Redesigning a nanobody against a plant 14-3-3 protein

Our target was a plant protein containing a 14-3-3 domain. The site lay almost entirely on helices, where charged and polar side chains mixed with a few hydrophobic ones.

The target sequence: MEDPSRDANVYMAKLAEQAERYEEMVDYMEKVVKCSGEELTVEERNLLSVAYKNIVGSRRASWRIVSSIEQKEESKGNDEHVGLIRDYRIKVEGELSNICQNILSLLDSHLIPSAASHESKVFYLKMKGDYHRYLAEFKTGAERKEAAENTLLAYKSAQVIYFFYIMYMLLL

The starting nanobody: QVQLVESGGGLVQVGGSLRLSCVVSGSITFTQPIGWYRQAPGKRREMVADISYSGYAKYAGSVKGRFTISRDNAKKTSYLQMNNVKPEDTGVYYCRLKDWRDYWGQGTQVTVSS

Predicted complex (target, then binder):
């Protein structure tokens, strides 16, 4: 039997999606993830994915625009503007880092450990790879290398599980 | 979890000085601008000062020249130095960190005695 507060949070997440209030949608789905320790349903899993894709997607688009404008101002020698836009890019990068770390923490602490089926495990490991990949898009140096390595590790883990599931199905 | 904790509030005489601190804790990259807001009884919460990661500060006109905002990025801390305080500076002072989530502290009371 599902917790009534779980059902309310799922309902509110759907409402927030329709209203295009994606940060609130994430907040509702985070409560669902942390409630009871039960595995998410396919519907709940998809709601969580949509929520995070929207909030991270808007910041990724912002980052590209801000980075492009920064390069243009640097080429013009507008040092005051470069300083302002660098602060703004750092702000957007901070949001990206914190969003990615939030979902990666949920994946590692709740979602992956609770996943019972091969399909669920593959879904979450692919998702883990995706958010490490997004970190690699703007991180540099050692942080970029770490994000790239974690991307590959997560995707490879998903591939291994998918491969064993296919082999199992072939034996039936 | 992210928490903002203000400290350093209290009673101060008109013309006196007070230093507020805001410590940010939890798993968060401290690269966002951090700001101080205040709310007097019966009034709306208003911006007092804001400081970017690199140290670019902005001030409300009513406090410019009297208050100084700073930050220590290594300690994830912001400071508000309040000098030459006036009775109208009385209120609850909040720190704010606007990331993808909007984080507020619980507030610290500042009372300027005349």
């Amino acid at each position: 039997m599902e917790d009534p507060s779980r059902d309310a949070n799922v309902y509110m997440a759907k409402l927030a999606e329709q209203a295009e209030r994606y940060e609130e949608m994430v907040d509702y789905m985070e409560k669902v993830v942390k409630c009871s320790g039960e595995e998410l349903t396919v519907e709940e899993r998809n709601l969580l994915s949509v929520a995070y894709k929207n909030i991270v997607g808007s910041r990724r688009a912002s980052w590209r625009i801000v980075s492009s404008i920064e390069q243009k101002e640097e080429s013009k020698g507008n040092d005051e503007h470069v300083g302002l836009i660098r602060d703004y890019r750092i702000k957007v990068e901070g949001e990206l880092s914190n969003i990615c770390q939030n979902i990666l923490s949920l994946l590692d602490s709740h979602l992956i450990p609770s996943a019972a089926s091969h399909e669920s495990k593959v879904f979450y490991l692919k998702m883990k790879g995706d958010y490490h990949r997004y970190l690699a898009e703007f991180k540099t140096g050692a942080e970029r290398k770490e994000a790239a390595e974690n991307t590959l590790l997560a995707y490879k883990s998903a591939q291994v599980i998918y491969f064993f599931y296919i082999m199992y199905m072939l034996l039936l | 979890q992210v928490q903002l904790v203000e400290s350093g509030g209290g009673l101060v005489q008109v013309g006196g000085s007070l230093r507020l601190s805001c410590v940010v804790s939890g798993s968060i990259t401290f690269t966002q601008p951090i700001g101080w807001y205040r709310q007097a009884p019966g009034k709306r919460r208003e911006m007092v000062a804001d400081i970017s990661y690199s140290g670019y500060a902005k001030y409300a006109g009513s406090v410019k020249g009297r208050f100084t905002i700073s930050r220590d990025n290594a300690k994830k801390t912001s400071y508000l130095q309040m000098n030459n305080v006036k009775p109208e500076d009385t209120g609850v002072y909040y720190c704010r960190l606007k990331d993808w989530r909007d984080y507020w502290g619980q507030g610290t009371q500042v009372t300027v005695s005349s």

Nothing here was measured in a lab: the structures were predicted, and each outcome was judged from the computed interface. Residues are numbered sequentially along each chain, without an antibody numbering scheme. In each trial, a script made changes to the incumbent, the best nanobody so far.

Trial 1. Thr29Asp in CDR1 and Trp100Phe in CDR3 were predicted to impair binding severely. Thr29 had hydrogen-bonded to target Asn98, while Trp100 had rested against target Val26, Ile55, Asn98, Ile99 and Asn102. The variant could not be placed reliably, so we can only suspect that a new charge, a smaller ring or both disturbed these contacts.

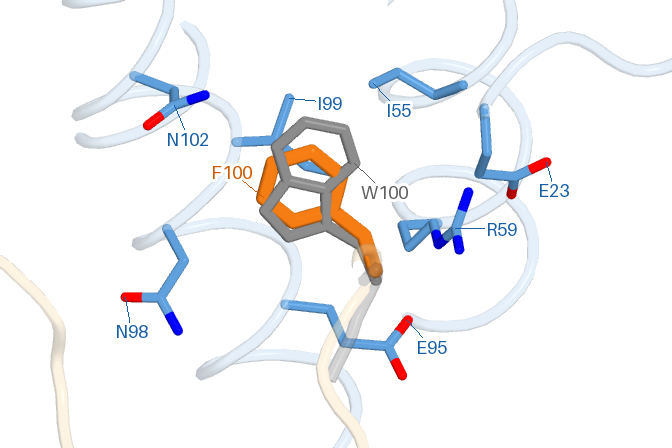
Trp100Phe, with the old side chain gray, the new one orange, and target residues including Ile55, Asn98 and Ile99 blue. Each close-up shows one of several predicted models, with close polar atoms joined by dashes; the text follows the consensus of the predictions, so the two can differ.

Trial 2. With Thr29Asp and Gln32Asn, both in CDR1, predicted binding was much weaker. Gln32 had lain against target Lys91 and hydrogen-bonded to its backbone. Asparagine kept the amide but shortened its reach. No dependable arrangement emerged, and suspicion fell on the binder's Asp29, shared with the previous trial.

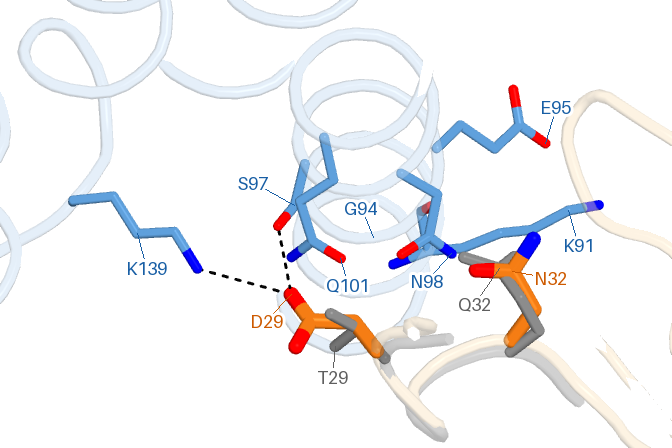
Thr29Asp and Gln32Asn near target Lys91, Glu95 and Asn98.

Trial 3. Gln32Asn with Trp100Phe was inferior by the score. Asn32 hydrogen-bonded to target Glu95 instead of Lys91, and Phe100 kept most of the tryptophan's packing but lost target Val26. Either shorter side chain could have been responsible. The milder setback suggested that Thr29Asp had added to the earlier losses.

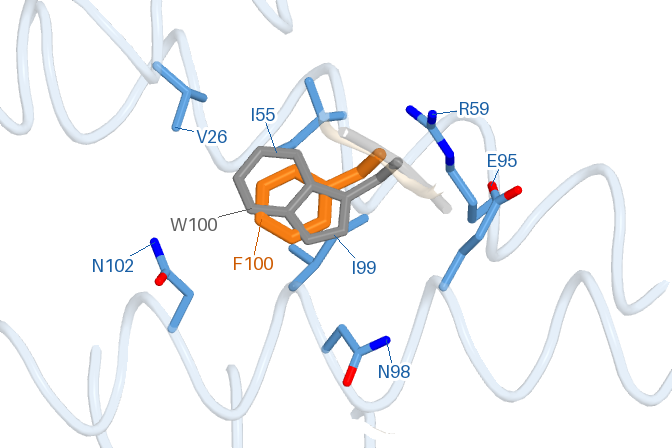
Trp100Phe among target Val26, Ile55, Ile99 and Asn102.

Trial 4. Thr31Ile in CDR1 and Asp99Asn in CDR3 were predicted to destabilize the complex greatly. Thr31 had touched target Ile90, and Asp99 had hydrogen-bonded to target Asn98 while sitting near the like charge of target Glu95. Removing that repulsion should be favorable, so perhaps the bulkier Ile31 fitted poorly, but the modelled complex was too uncertain to tell.

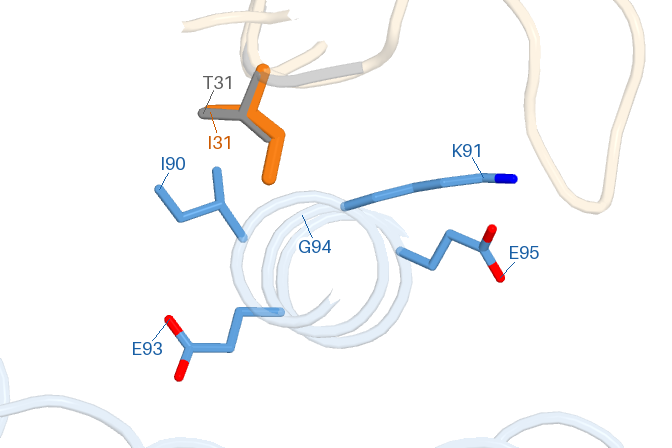
Thr31Ile, superimposed on the incumbent's pose, near target Ile90, Lys91 and Gly94.

Trial 5. In CDR2, Ser52Thr and Ser54Gln made predicted binding far weaker. Both serines had hydrogen-bonded to target Asp87. The variant had no trustworthy placement; plausibly, a branched or longer side chain could not approach that carboxylate as the small hydroxyls had. The starting design remained the incumbent.

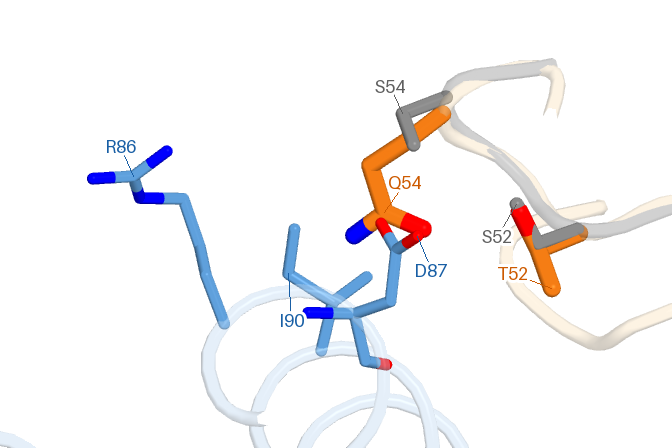
Ser52Thr and Ser54Gln, overlaid on the incumbent's pose, beside target Arg86, Asp87 and Ile90.

Trial 6. Gln32Asn with Asp99Ser was predicted to improve binding, and both changes were carried forward. Ser99 kept the hydrogen bond to target Asn98 without placing a negative charge beside target Glu95. Asn32 hydrogen-bonded to the target's Asn98 and to its backbone at Lys91 and Glu95, and settled against its Gly94. Elsewhere, Thr29 gained a hydrogen bond to target Gln101 and Trp100 reached target Glu95, although Thr31 drew away from target Ile90. Charge relief and a richer polar network probably explain the gain, but neither change can claim it alone.

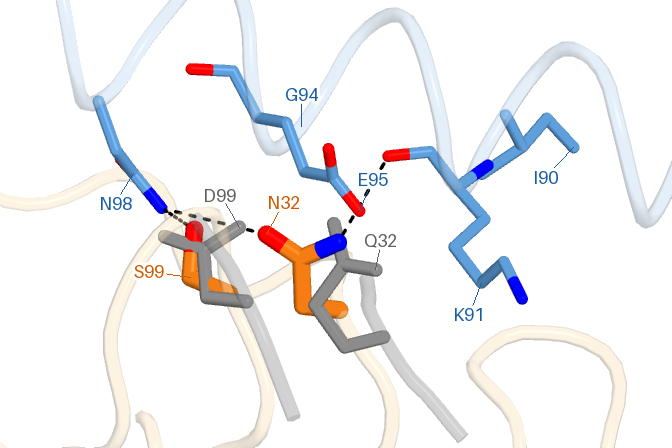
Gln32Asn and Asp99Ser with target Lys91, Gly94, Glu95 and Asn98.

Trial 7. Against the new incumbent, Ile28Leu and Asn32Lys in CDR1 were far inferior by the score. Ile28 had leaned on target Asn98, and Asn32 had fitted closely against the helix at target Gly94. A long, charged lysine seems unlikely to reproduce the amide's hydrogen bonds there, though no reliable structure showed what happened.

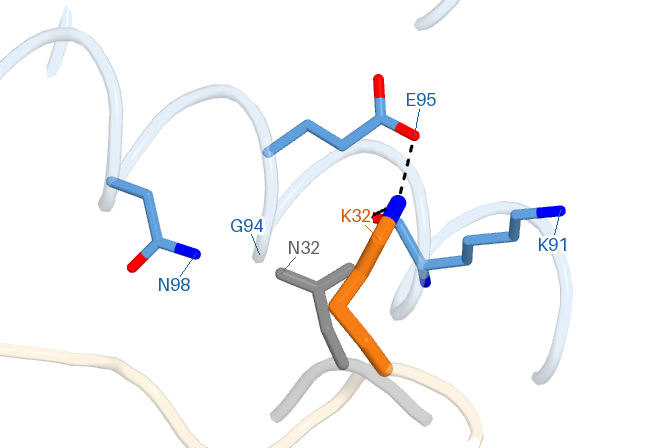
Asn32Lys beside target Lys91, Gly94, Glu95 and Asn98.

Trial 8. Ser99Val and Arg101Tyr in CDR3 were predicted to impair binding sharply. Valine lacked the hydroxyl that Ser99 had offered target Asn98, and tyrosine could not replace the salt bridges from Arg101 to target Asp27 and Glu30. Either loss might explain why the nanobody found no convincing position.

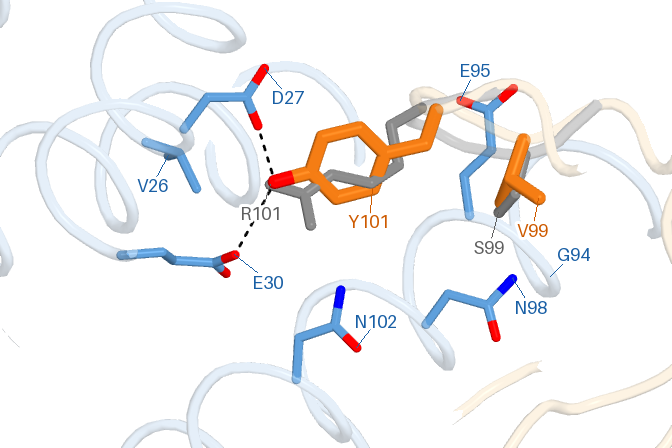
Ser99Val and Arg101Tyr with target Asp27, Glu30 and Asn98.

Trial 9. Predicted binding was weaker with Ile28Leu in CDR1 and Tyr53Asn in CDR2. Leu28 only grazed target Asn98 and Gln101, whereas isoleucine had packed against the former. Asn53 still met target Ile90, but without an aromatic ring to cover it. Poorer packing at either position apparently outweighed a new contact between Trp100 and target Glu23.

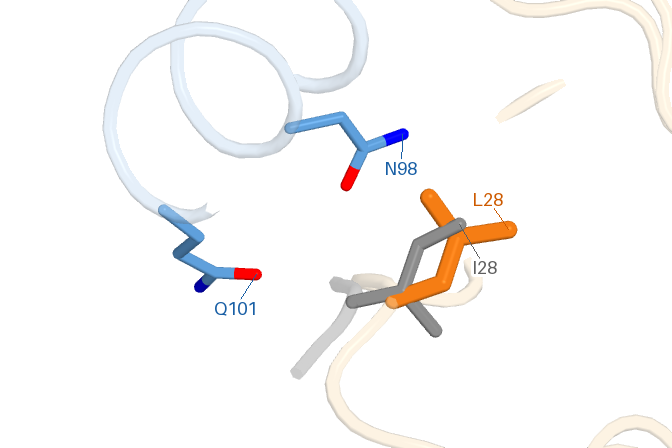
Ile28Leu next to target Asn98 and Gln101.

Trial 10. Tyr56His in CDR2 and Trp100Tyr left predicted binding about the same, and the incumbent stayed. Binder position 56 had no consistent contact before or after. Tyr100 lost target Val26 but retained most of the other packing and hydrogen-bonded to target Asn102, while Ser52 lost its bond to target Asp87. Gains and losses may have cancelled.

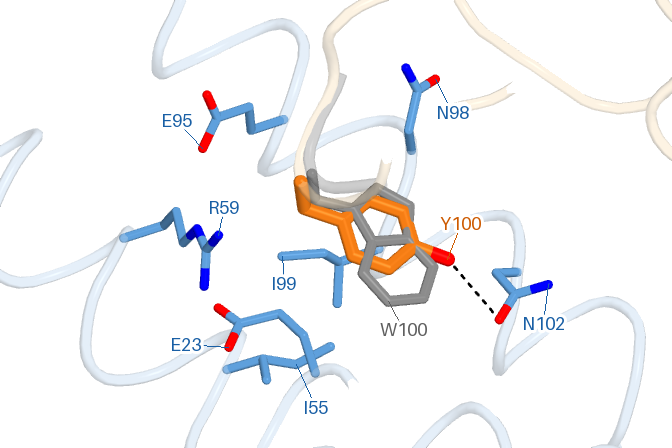
Trp100Tyr among target Ile55, Glu95, Ile99 and Asn102.

Trial 11. Pro33Tyr in CDR1 with Trp100Asn was predicted to destabilize the complex severely. Pro33 had rested on target Lys91, and Trp100 had covered the hydrophobic patch around target Ile55 and Ile99. The new contacts were uncertain, but a small amide would cover that patch poorly, and replacing proline might have reshaped CDR1.

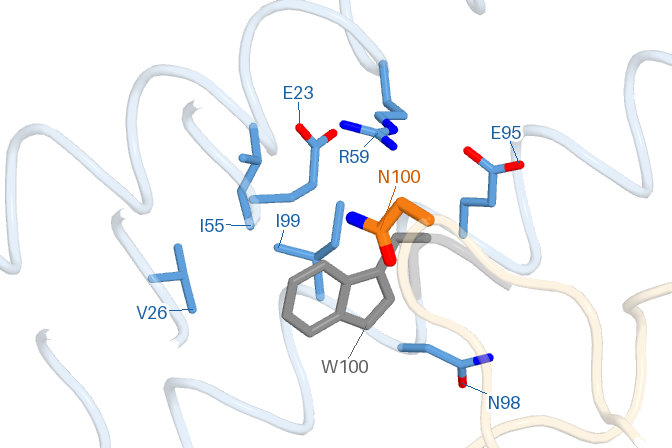
Trp100Asn, superimposed on the incumbent's pose, near target Val26, Ile55 and Ile99.

Trial 12. Ile28Thr with Tyr56Asp was inferior by the score. Thr28 traded packing for hydrogen bonds to target Asn98 and, through its backbone, target Gln101, which the binder's Ser27 now also touched. However, Thr29 lost its bond to target Gln101, and Ser52 its bond to target Asp87. Asp56 made no lasting contact, though its charge may have been unwelcome near that acidic residue.

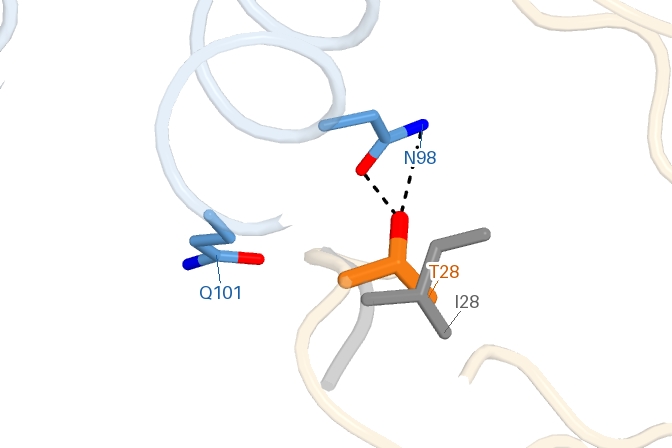
Ile28Thr beside target Asn98 and Gln101.

Trial 13. Ser99Asp and Asp102Ser in CDR3 gave much weaker predicted binding. Asp99 still hydrogen-bonded to target Asn98 but again faced the like charge of target Glu95, and Asn32 lost its contacts with target Lys91, Gly94 and Asn98. Binder position 102 made no steady contact in either form, so the restored aspartate was the likelier cause.

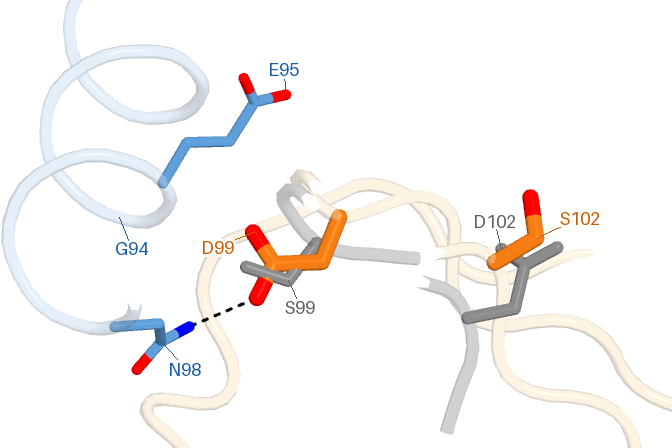
Ser99Asp and Asp102Ser with target Gly94, Glu95 and Asn98.

Trial 14. Thr31Asn with Trp100Phe was predicted to stabilize the complex, and this variant became the incumbent. Asn31 packed against target Ile90 and Gly94, which threonine had only brushed. Phe100 gave up target Val26 and Glu95 but held target Ile55, Asn98, Ile99 and Asn102. Notice that phenylalanine had appeared in losing pairs on the starting design. It may simply have been tolerated here while Asn31 improved the fit, but their effects were not separated.

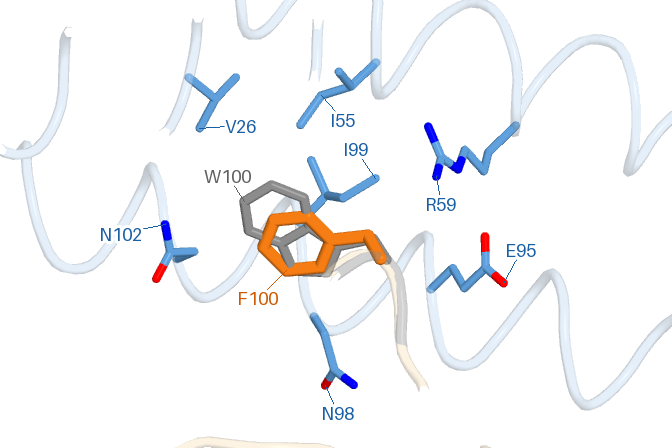
Trp100Phe with target Val26, Ile55, Asn98, Ile99 and Asn102.

Trial 15. Ser99Tyr and Arg101Thr were predicted to impair binding greatly, and the nanobody's placement became unreliable. A large ring may have crowded the spot where serine bonded to target Asn98, and threonine offered no charge to target Asp27 and Glu30. As in trial 8, both positions changed together, so the blame could not be divided.

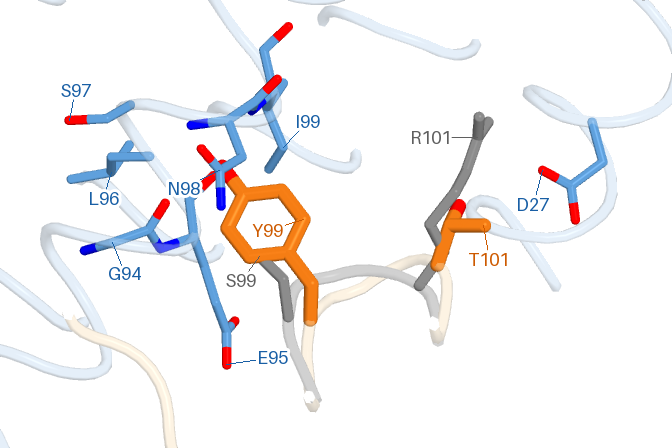
Ser99Tyr and Arg101Thr, overlaid on the incumbent's pose, near target Asp27, Glu95 and Asn98.

Trial 16. With Thr29Asp and Ser54Thr, predicted binding was essentially unchanged, and neither change was kept. Asp29 retained the backbone bond to target Asn98 and lost the bond to target Gln101, but gained a hydrogen bond to target Ser97 and a salt bridge with target Lys139. Thr54 still hydrogen-bonded to target Asp87, without the serine's backbone bond or packing. Asn32 gained a bond to the backbone of target Glu95, while Asn31 lost target Gly94 and Tyr56 lost target Leu84. Given the opening trials, the effect of Asp29 seemed to depend on the surrounding sequence.

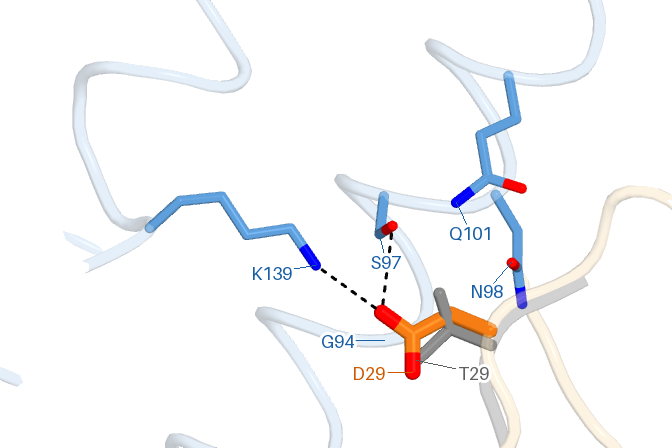
Thr29Asp near target Ser97, Asn98, Gln101 and Lys139.

The best design overall came from trial 14. It carried Thr31Asn, Gln32Asn, Asp99Ser and Trp100Phe, and its predicted binding was far stronger than at the start, with a confidently modelled interface.

Its sequence: QVQLVESGGGLVQVGGSLRLSCVVSGSITFNNPIGWYRQAPGKRREMVADISYSGYAKYAGSVKGRFTISRDNAKKTSYLQMNNVKPEDTGVYYCRLKSFRDYWGQGTQVTVSS

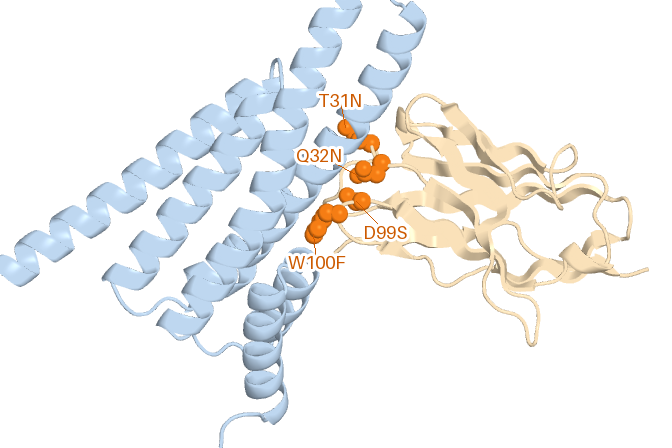
The final complex, with the target pale blue, the nanobody pale orange, and side chains that differ from the start as orange spheres.

So what does this target want from a binder? Bearing in mind that changes came in pairs, the predictions favored a close fit along the target helix running from Asp87 to Asn102. In CDR1, that meant Ile28 and Thr29 against target Asn98 and Gln101, short amides at positions 31 and 32 around target Gly94, and Pro33 against target Lys91. In CDR2, they favored small hydroxyls at positions 52 and 54 for target Asp87, with Tyr53 covering target Ile90.

In CDR3, they favored a small, neutral hydrogen-bonding residue at position 99, an aromatic ring at 100 for target Ile55 and Ile99, and arginine at 101 for target Asp27 and Glu30. They argued against a negative charge beside target Glu95, a small polar residue in place of the ring at binder position 100, and long or bulky side chains at binder positions 32, 54 and 99.